# A minibinder on the helical surface of an ArsR family regulator

The surface covered by this binder lay mainly along one helix of an ArsR family transcriptional regulator from Actinomycetes, where tryptophans and aliphatic side chains sat among charged ones. The binder was a three-helix protein of 90 residues. Every structure and binding effect described here was predicted by computation, not measured.

Target sequence: MIAELEVLSALSDPTRWELLNEIADRGGSTATVLAVGRPVSRQAVVKHLGVLERAGLVTGRRAGREMRYVVRAERLDQTARWMAEAASRWDARLATIKELAENPDA

Starting binder: SFIEIGYIFYLFANMFFLRFLDKNGILNEDVIDEIIPHLTKNIDFLEDLLEEAEDEEEDEEVKKIKKIIKRQIKKEKEVVEALKKKKRRS

Backbone model:
């Protein structure tokens, strides 16, 4: 599985998407803080953070008694470029389908 | 922002469908019957995303993404219409 697909797979879960955005907005966060006000347990948040870290989207560092996670921009930047290329390919494919559908002899 | 997240999800959903299209280079009736529902779901999703984003503050980034999404809706609707016309001629 290519790294960009691993990132997208990790972000396909609404909870993980929300956690990543909150970590980015706060400039870093902990599982305890992230679990506040969510319908999932702190332990579930820890598991989601593990998936994000495995995909290279966050890095955990010990900050006192807890792990503090920050967003890693490198893998996100690579994924954004890959997505832009995918969007371009999708646009080209839509144009080709339209041309084929509009051409009675093709 | 909320609209940016939704657009990324749209791109993600279509990456798996691109694999199907890469393997099917000929536009026969079976392929058309797969494409039309997929594009219709895309259109519905993108239109819902714009409607939900009407309540968002309109900074430069939100305006840019709304324009991109509107353009994508137009493109997908044109493809669906072209496919429906082709199906009727068959």
């Amino acid at each position: 599985m290519i790294a960009e697909l691993e990132v997208l797979s990790a972000l396909s879960d609404p909870t993980r998407w929300e956690l990543l955005n909150e970590i980015a907005d706060r400039g870093g966060s902990t599982a305890t803080v992230l679990a506040v006000g969510r319908p999932v347990s702190r332990q579930a948040v820890v598991k989601h953070l593990g998936v994000l870290e495995r995909a290279g989207l966050v890095t955990g560092r010990r900050a006192g008694r807890e792990m503090r996670y920050v967003v890693r921009a490198e893998r996100l930047d690579q994924t954004a470029r890959w997505m832009a290329e995918a969007a371009s390919r999708w646009d080209a494919r839509l144009a080709t389908i339209k041309e084929l559908a509009e051409n009675p002899d093709a | 922002s909320f609209i940016e997240i939704g657009y990324i999800f749209y791109l993600f959903a279509n990456m798996f469908f691109l694999r199907f299209l890469d393997k099917n280079g000929i536009l026969n009736e079976d392929v058309i019957d797969e494409i039309i529902p997929h594009l219709t779901k895309n259109i519905d999703f993108l239109e819902d995303l714009l409607e939900e984003a009407e309540d968002e503050e309109e900074d430069e980034e939100v305006k840019k993404i709304k324009k991109i999404i509107k353009r994508q809706i137009k493109k997908e609707k044109e493809v669906v219409e072209a496919l429906k016309k082709k199906k009727r001629r068959s």

The binder's first helix ran from target Trp82 and Met83 past Trp90, which all three binder helices touched. The third helix covered target Leu94, Ile97 and Ala101, and salt bridges reached target Asp91, Arg93 and Lys98. Each candidate was made by mutating the template, meaning the best binder so far.

## Around target Trp90

The first candidate had phenylalanine in place of Leu11, lysine in place of Glu76 and glutamate in place of the binder's Arg89. Predicted affinity fell. Leu11 had rested on target Ala87, and Glu76 had hydrogen-bonded to target Trp90, while Arg89 had no steady partner. Lysine cannot accept a hydrogen bond from tryptophan, a possible cause, but the candidate could not be placed reliably on the target.

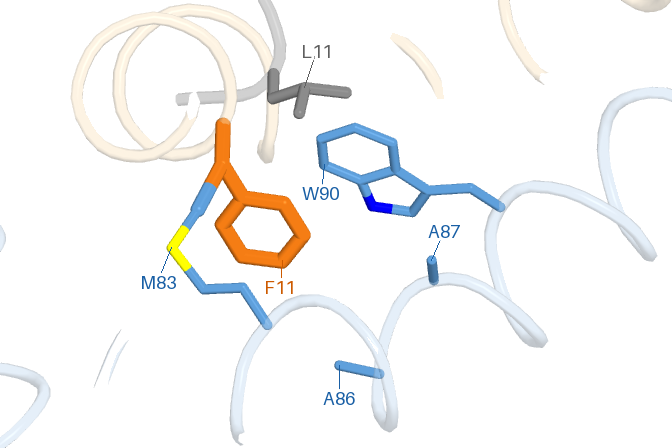
Phenylalanine in place of Leu11 near target Ala87 and Trp90, with the old side chain gray, the new one orange and target residues blue. Only one of the repeated predictions is pictured each time, with dashes for its possible hydrogen bonds; some don't hold up in repeat predictions, and the text doesn't count them.

Methionine in place of Asn14, with aspartate in place of Ala82, gave a predicted loss. Asn14 had lain against target Trp90, and Ala82 had grazed target Lys98, Ala101 and Glu102. Aspartate may have repelled that glutamate, though no dependable complex emerged to show it.

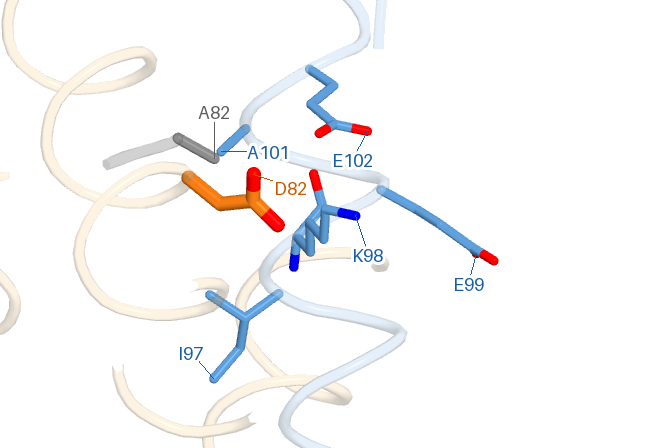
Aspartate in place of Ala82, overlaid on the template's pose near target Lys98, Ala101 and Glu102.

With glutamine in place of Leu18, tyrosine in place of Asp22 and phenylalanine in place of Asn42, computed binding went down. Leu18 had packed against target Trp90, which Asn42 only brushed, and Asp22 had paired with target Arg93. The new arrangement was uncertain, but giving up both a nonpolar contact and a salt bridge was plausibly costly.

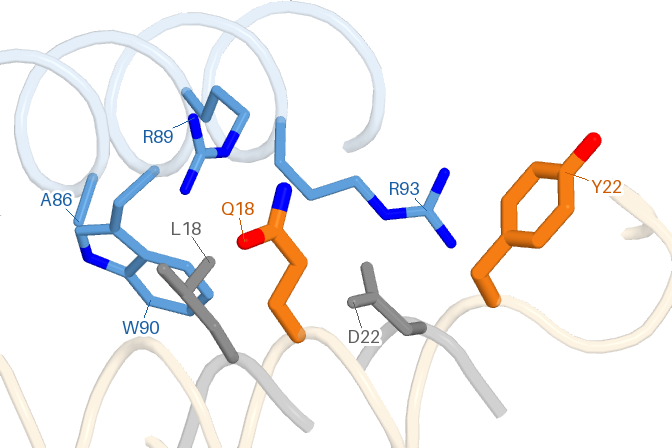
Glutamine in place of Leu18 and tyrosine in place of Asp22, near target Trp90 and Arg93.

Glutamate in place of Tyr10, together with valine in place of Met15, was computed to be unfavorable. Tyr10 had given target Trp90 packing and a hydrogen bond, and Met15 had reached target Trp82 and Ala86. The smaller replacements perhaps covered this patch poorly, although their placement was unresolved.

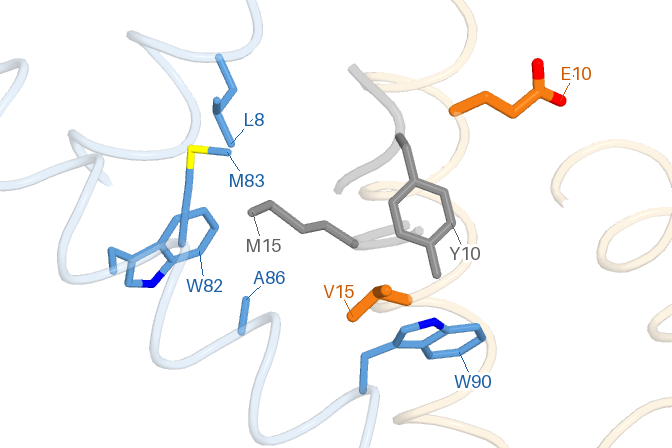
Valine in place of Met15 and glutamate in place of Tyr10, overlaid on the template's pose near target Trp82 and Trp90.

The next candidate carried valine in place of Leu18, glutamate in place of Asn42 and methionine in place of Ala82, and its predicted affinity was lower. Valine is shorter than leucine and less suited to a helix, so packing on target Trp90 may have suffered. With three mutations and no trustworthy pose, the cause stayed open.

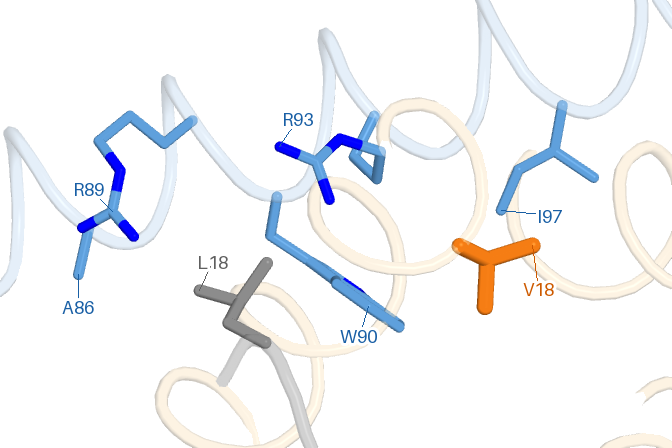
Valine in place of Leu18, overlaid on the template's pose near target Trp90 and Arg93.

## The binder's amino terminus and helical faces

Methionine in place of Phe2 brought a predicted gain, and this candidate replaced the starting design as the template. Neither side chain touched the target steadily from this terminal loop. Binder His38 gained contact with target Trp90, but nothing at the mutated position explained the result.

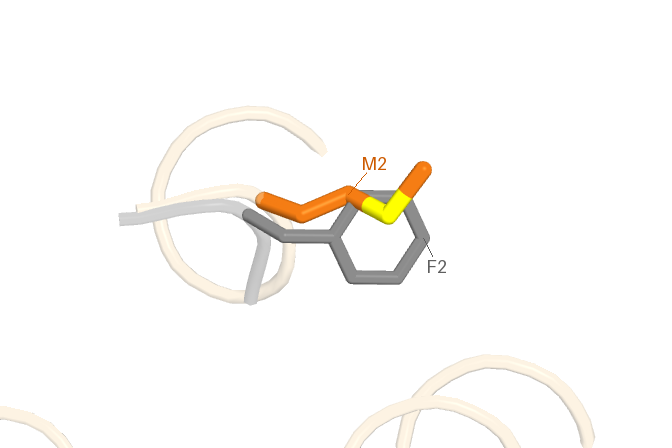
Methionine in place of Phe2, with no target residue near enough to draw.

Methionine in place of Asn14, glutamine in place of Met15 and tryptophan in place of Asp22 together lowered predicted affinity. The original residues had met target Trp82, Ala86, Trp90 and Arg93. No reliable pose was found, but tryptophan could not have kept the salt bridge to that arginine.

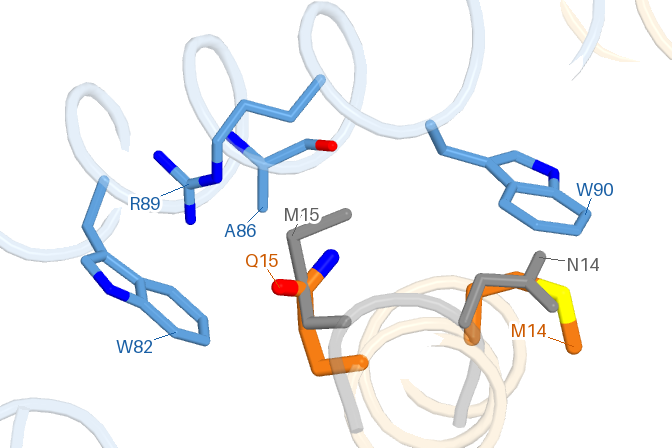
Glutamine in place of Met15 and methionine in place of Asn14, near target Trp82, Ala86 and Trp90.

For methionine in place of Ile8 with arginine in place of Glu76, the predicted loss was large. Ile8 had touched target Met83, and Glu76 target Trp90 and Leu94. This second charge reversal at position 76 suggested that the acid mattered, although neither was tested alone or gave a dependable structure.

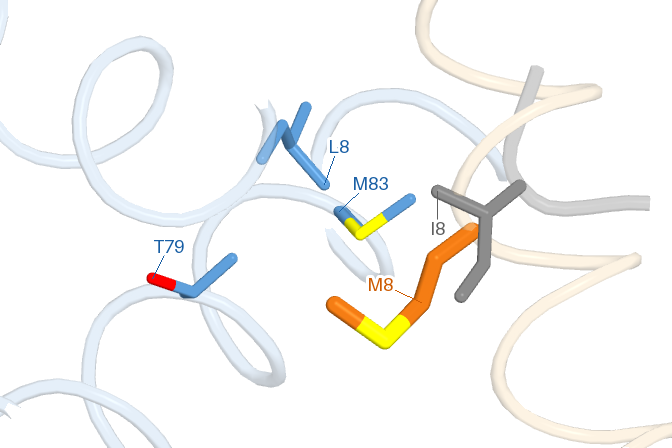
Methionine in place of Ile8, near target Leu8, Thr79 and Met83.

When methionine in place of Asn14 was paired with asparagine in place of Lys75, computed binding went down. Met14 kept target Trp90 and added Ala86, but Asn75 only skimmed target Asp91, where lysine had formed a salt bridge. Binder Ile8, Leu11 and His38 also lost contacts, so the losses apparently outweighed the added packing.

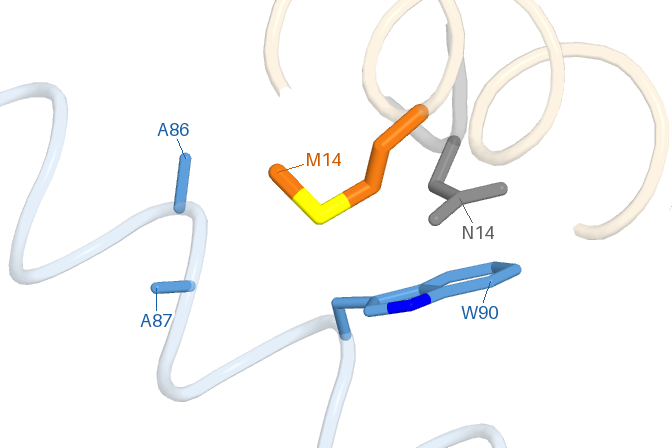
Methionine in place of Asn14, near target Ala86, Ala87 and Trp90.

Lysine in place of Thr40 left predicted affinity about the same, and the template was kept. Neither residue engaged the target steadily from this spot on the second helix, though binder Ile8 picked up a contact with target Leu8.

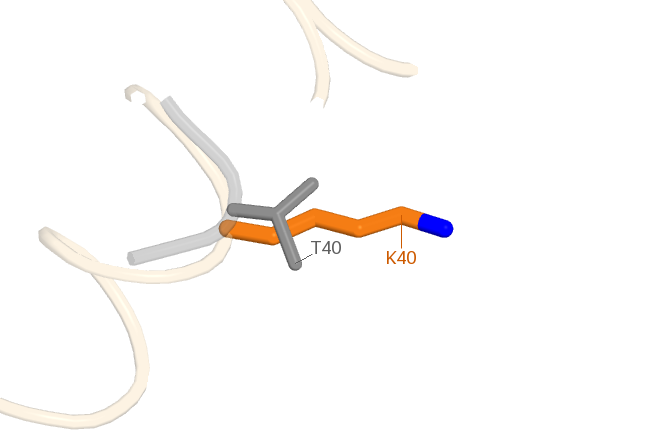
Lysine in place of Thr40, with no target residue within drawing range.

## Between target Leu8 and Arg89

With phenylalanine in place of Ile8, predicted affinity rose, and the mutation was carried forward. Isoleucine had packed against target Met83, whereas the ring also reached target Glu4, Val7, Leu8, Thr79 and Trp82. The larger side chain probably filled a mostly nonpolar space between two target helices.

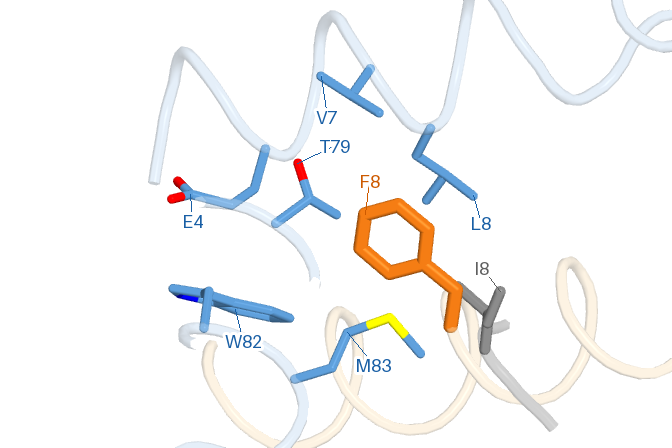
Phenylalanine in place of Ile8, among target Glu4, Val7, Leu8, Thr79, Trp82 and Met83.

Aspartate in place of Phe16 was computed to be strongly unfavorable. Phe16 had no steady target partner and the candidate had no reliable pose, so contacts offered no explanation. A charged residue with little helical tendency may have destabilized the binder's own first helix or its packing.

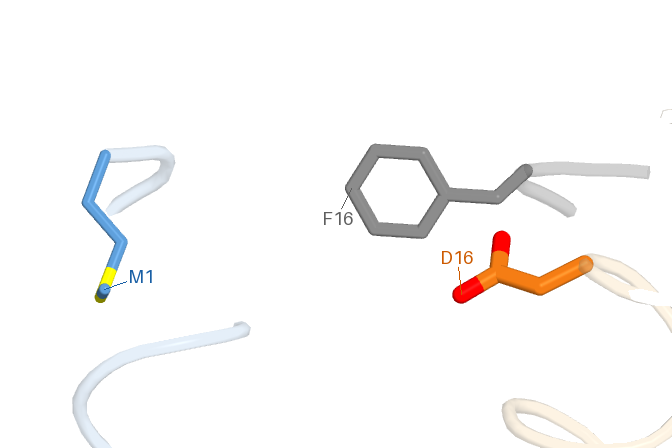
Aspartate in place of Phe16, near target Met1.

Valine in place of Ile5 and glutamate in place of Met15 yielded a predicted gain, and both entered the template. Val5 still touched target Leu11 and Trp17. Glu15 gave up target Trp90, kept Trp82 and Ala86, and turned simple packing against target Arg89 into a salt bridge. That pairing was a likely contributor, although it was not isolated.

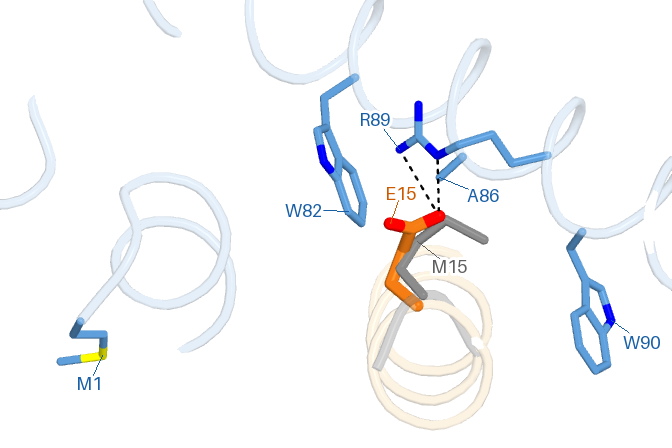
Glutamate in place of Met15, near target Trp82, Ala86 and Arg89.

Next came isoleucine in place of Phe12 and leucine in place of Phe16. Computed binding went up, and both were kept. Ile12 met the same target residues as the ring had (Glu4, Leu5, Leu8 and Trp82), while Leu16 made no steady contact. Binder Ile35 gained packing on target Ile97 and binder Tyr10 lost it on target Trp90, leaving no clear explanation.

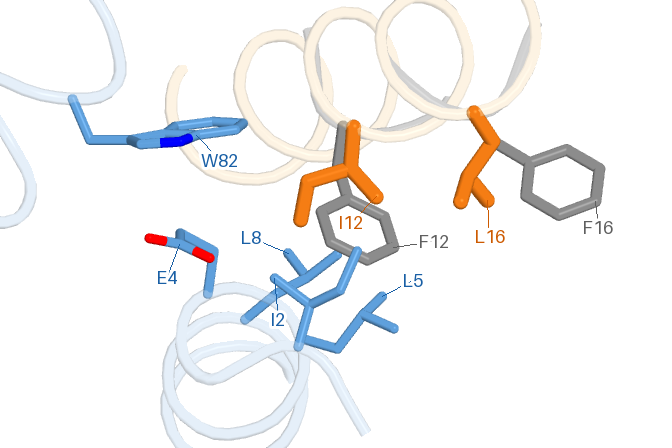
Isoleucine in place of Phe12 and leucine in place of Phe16, near target Leu5, Leu8 and Trp82.

## Along the first helix, opposite target Trp90 and Trp17

Phenylalanine in place of Leu18 made predicted affinity fall sharply. Leucine had touched target Arg89, Trp90 and Arg93, but the ring kept only the arginines. Farther away, binder Glu4 lost target Trp17 and binder Val5 lost target Ser12, suggesting that the added bulk shifted the helix in this candidate.

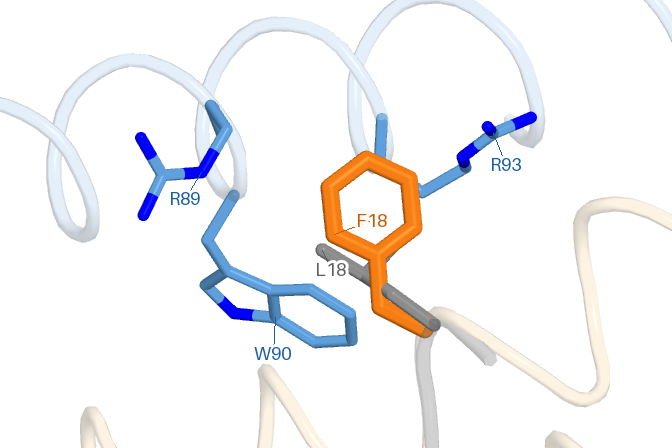
Phenylalanine in place of Leu18, near target Arg89, Trp90 and Arg93.

Phenylalanine in place of both Glu4 and Leu18 left computed binding essentially unchanged, so the template stood. Phe4 kept target Trp17 and added Met83, Phe18 now retained target Trp90, and binder Met2 reached target Pro14 and Trp17. Phe4 apparently offset the cost of Phe18, showing how a mutation's effect can depend on the rest of the helix.

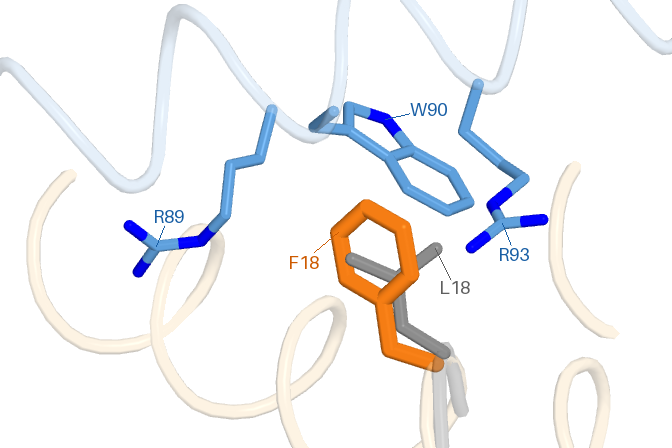
Phenylalanine in place of Leu18 in the paired candidate, beside target Arg89, Trp90 and Arg93.

With phenylalanine in place of Glu4, alanine in place of Phe9 and methionine in place of Ile26, predicted affinity was higher, and all three were kept. Phe4 lay against target Trp17, Ala9 still touched target Leu8, and Met26, in a loop, had no steady partner. Binder Ser1 gained a backbone hydrogen bond to target Trp17 and binder Met2 reached target Pro14, while Val5 and Leu11 lost target Ser12 and Trp82, respectively. Aromatic packing by Phe4 would fit this result and the previous one, but its share was not isolated here.

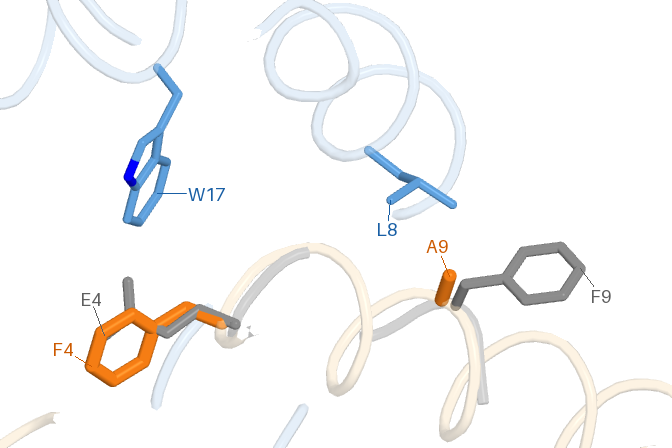
Phenylalanine in place of Glu4 and alanine in place of Phe9, near target Leu8 and Trp17.

## The whole interface

That last candidate was the best overall, with a large predicted gain over the starting binder.

Final binder: SMIFVGYFAYLIANELFLRFLDKNGMLNEDVIDEIIPHLTKNIDFLEDLLEEAEDEEEDEEVKKIKKIIKRQIKKEKEVVEALKKKKRRS

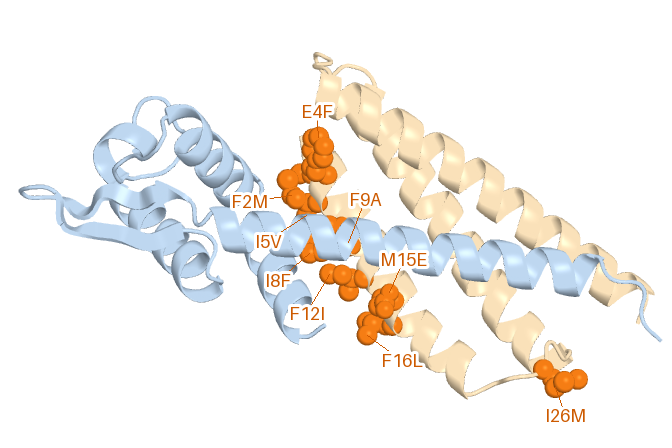
The final complex, with the target pale blue, the binder pale orange and side chains that differ from the start as orange spheres.

The predictions favored a first helix that offered nonpolar side chains from target Trp17 across to Trp90. The clearest preferences were phenylalanine at binder position 8, between target Leu8 and Met83, and leucine at 18, against target Trp90. In combination with other mutations, they also favored an aromatic ring at 4, aliphatic residues at 5 and 12, and glutamate at 15 facing target Arg89. Methionine at 2 was favored for less clear reasons.

The best design retained Tyr10, Leu11, Asn14 and Glu76 around target Ala87 and Trp90, along with Asp22 and Lys75 opposite target Arg93 and Asp91, although these positions were only changed in groups. The predictions argued against removing those salt bridges, placing a positive charge at 76, putting aspartate at the nonpolar position 16, or enlarging Leu18 without a compensating change.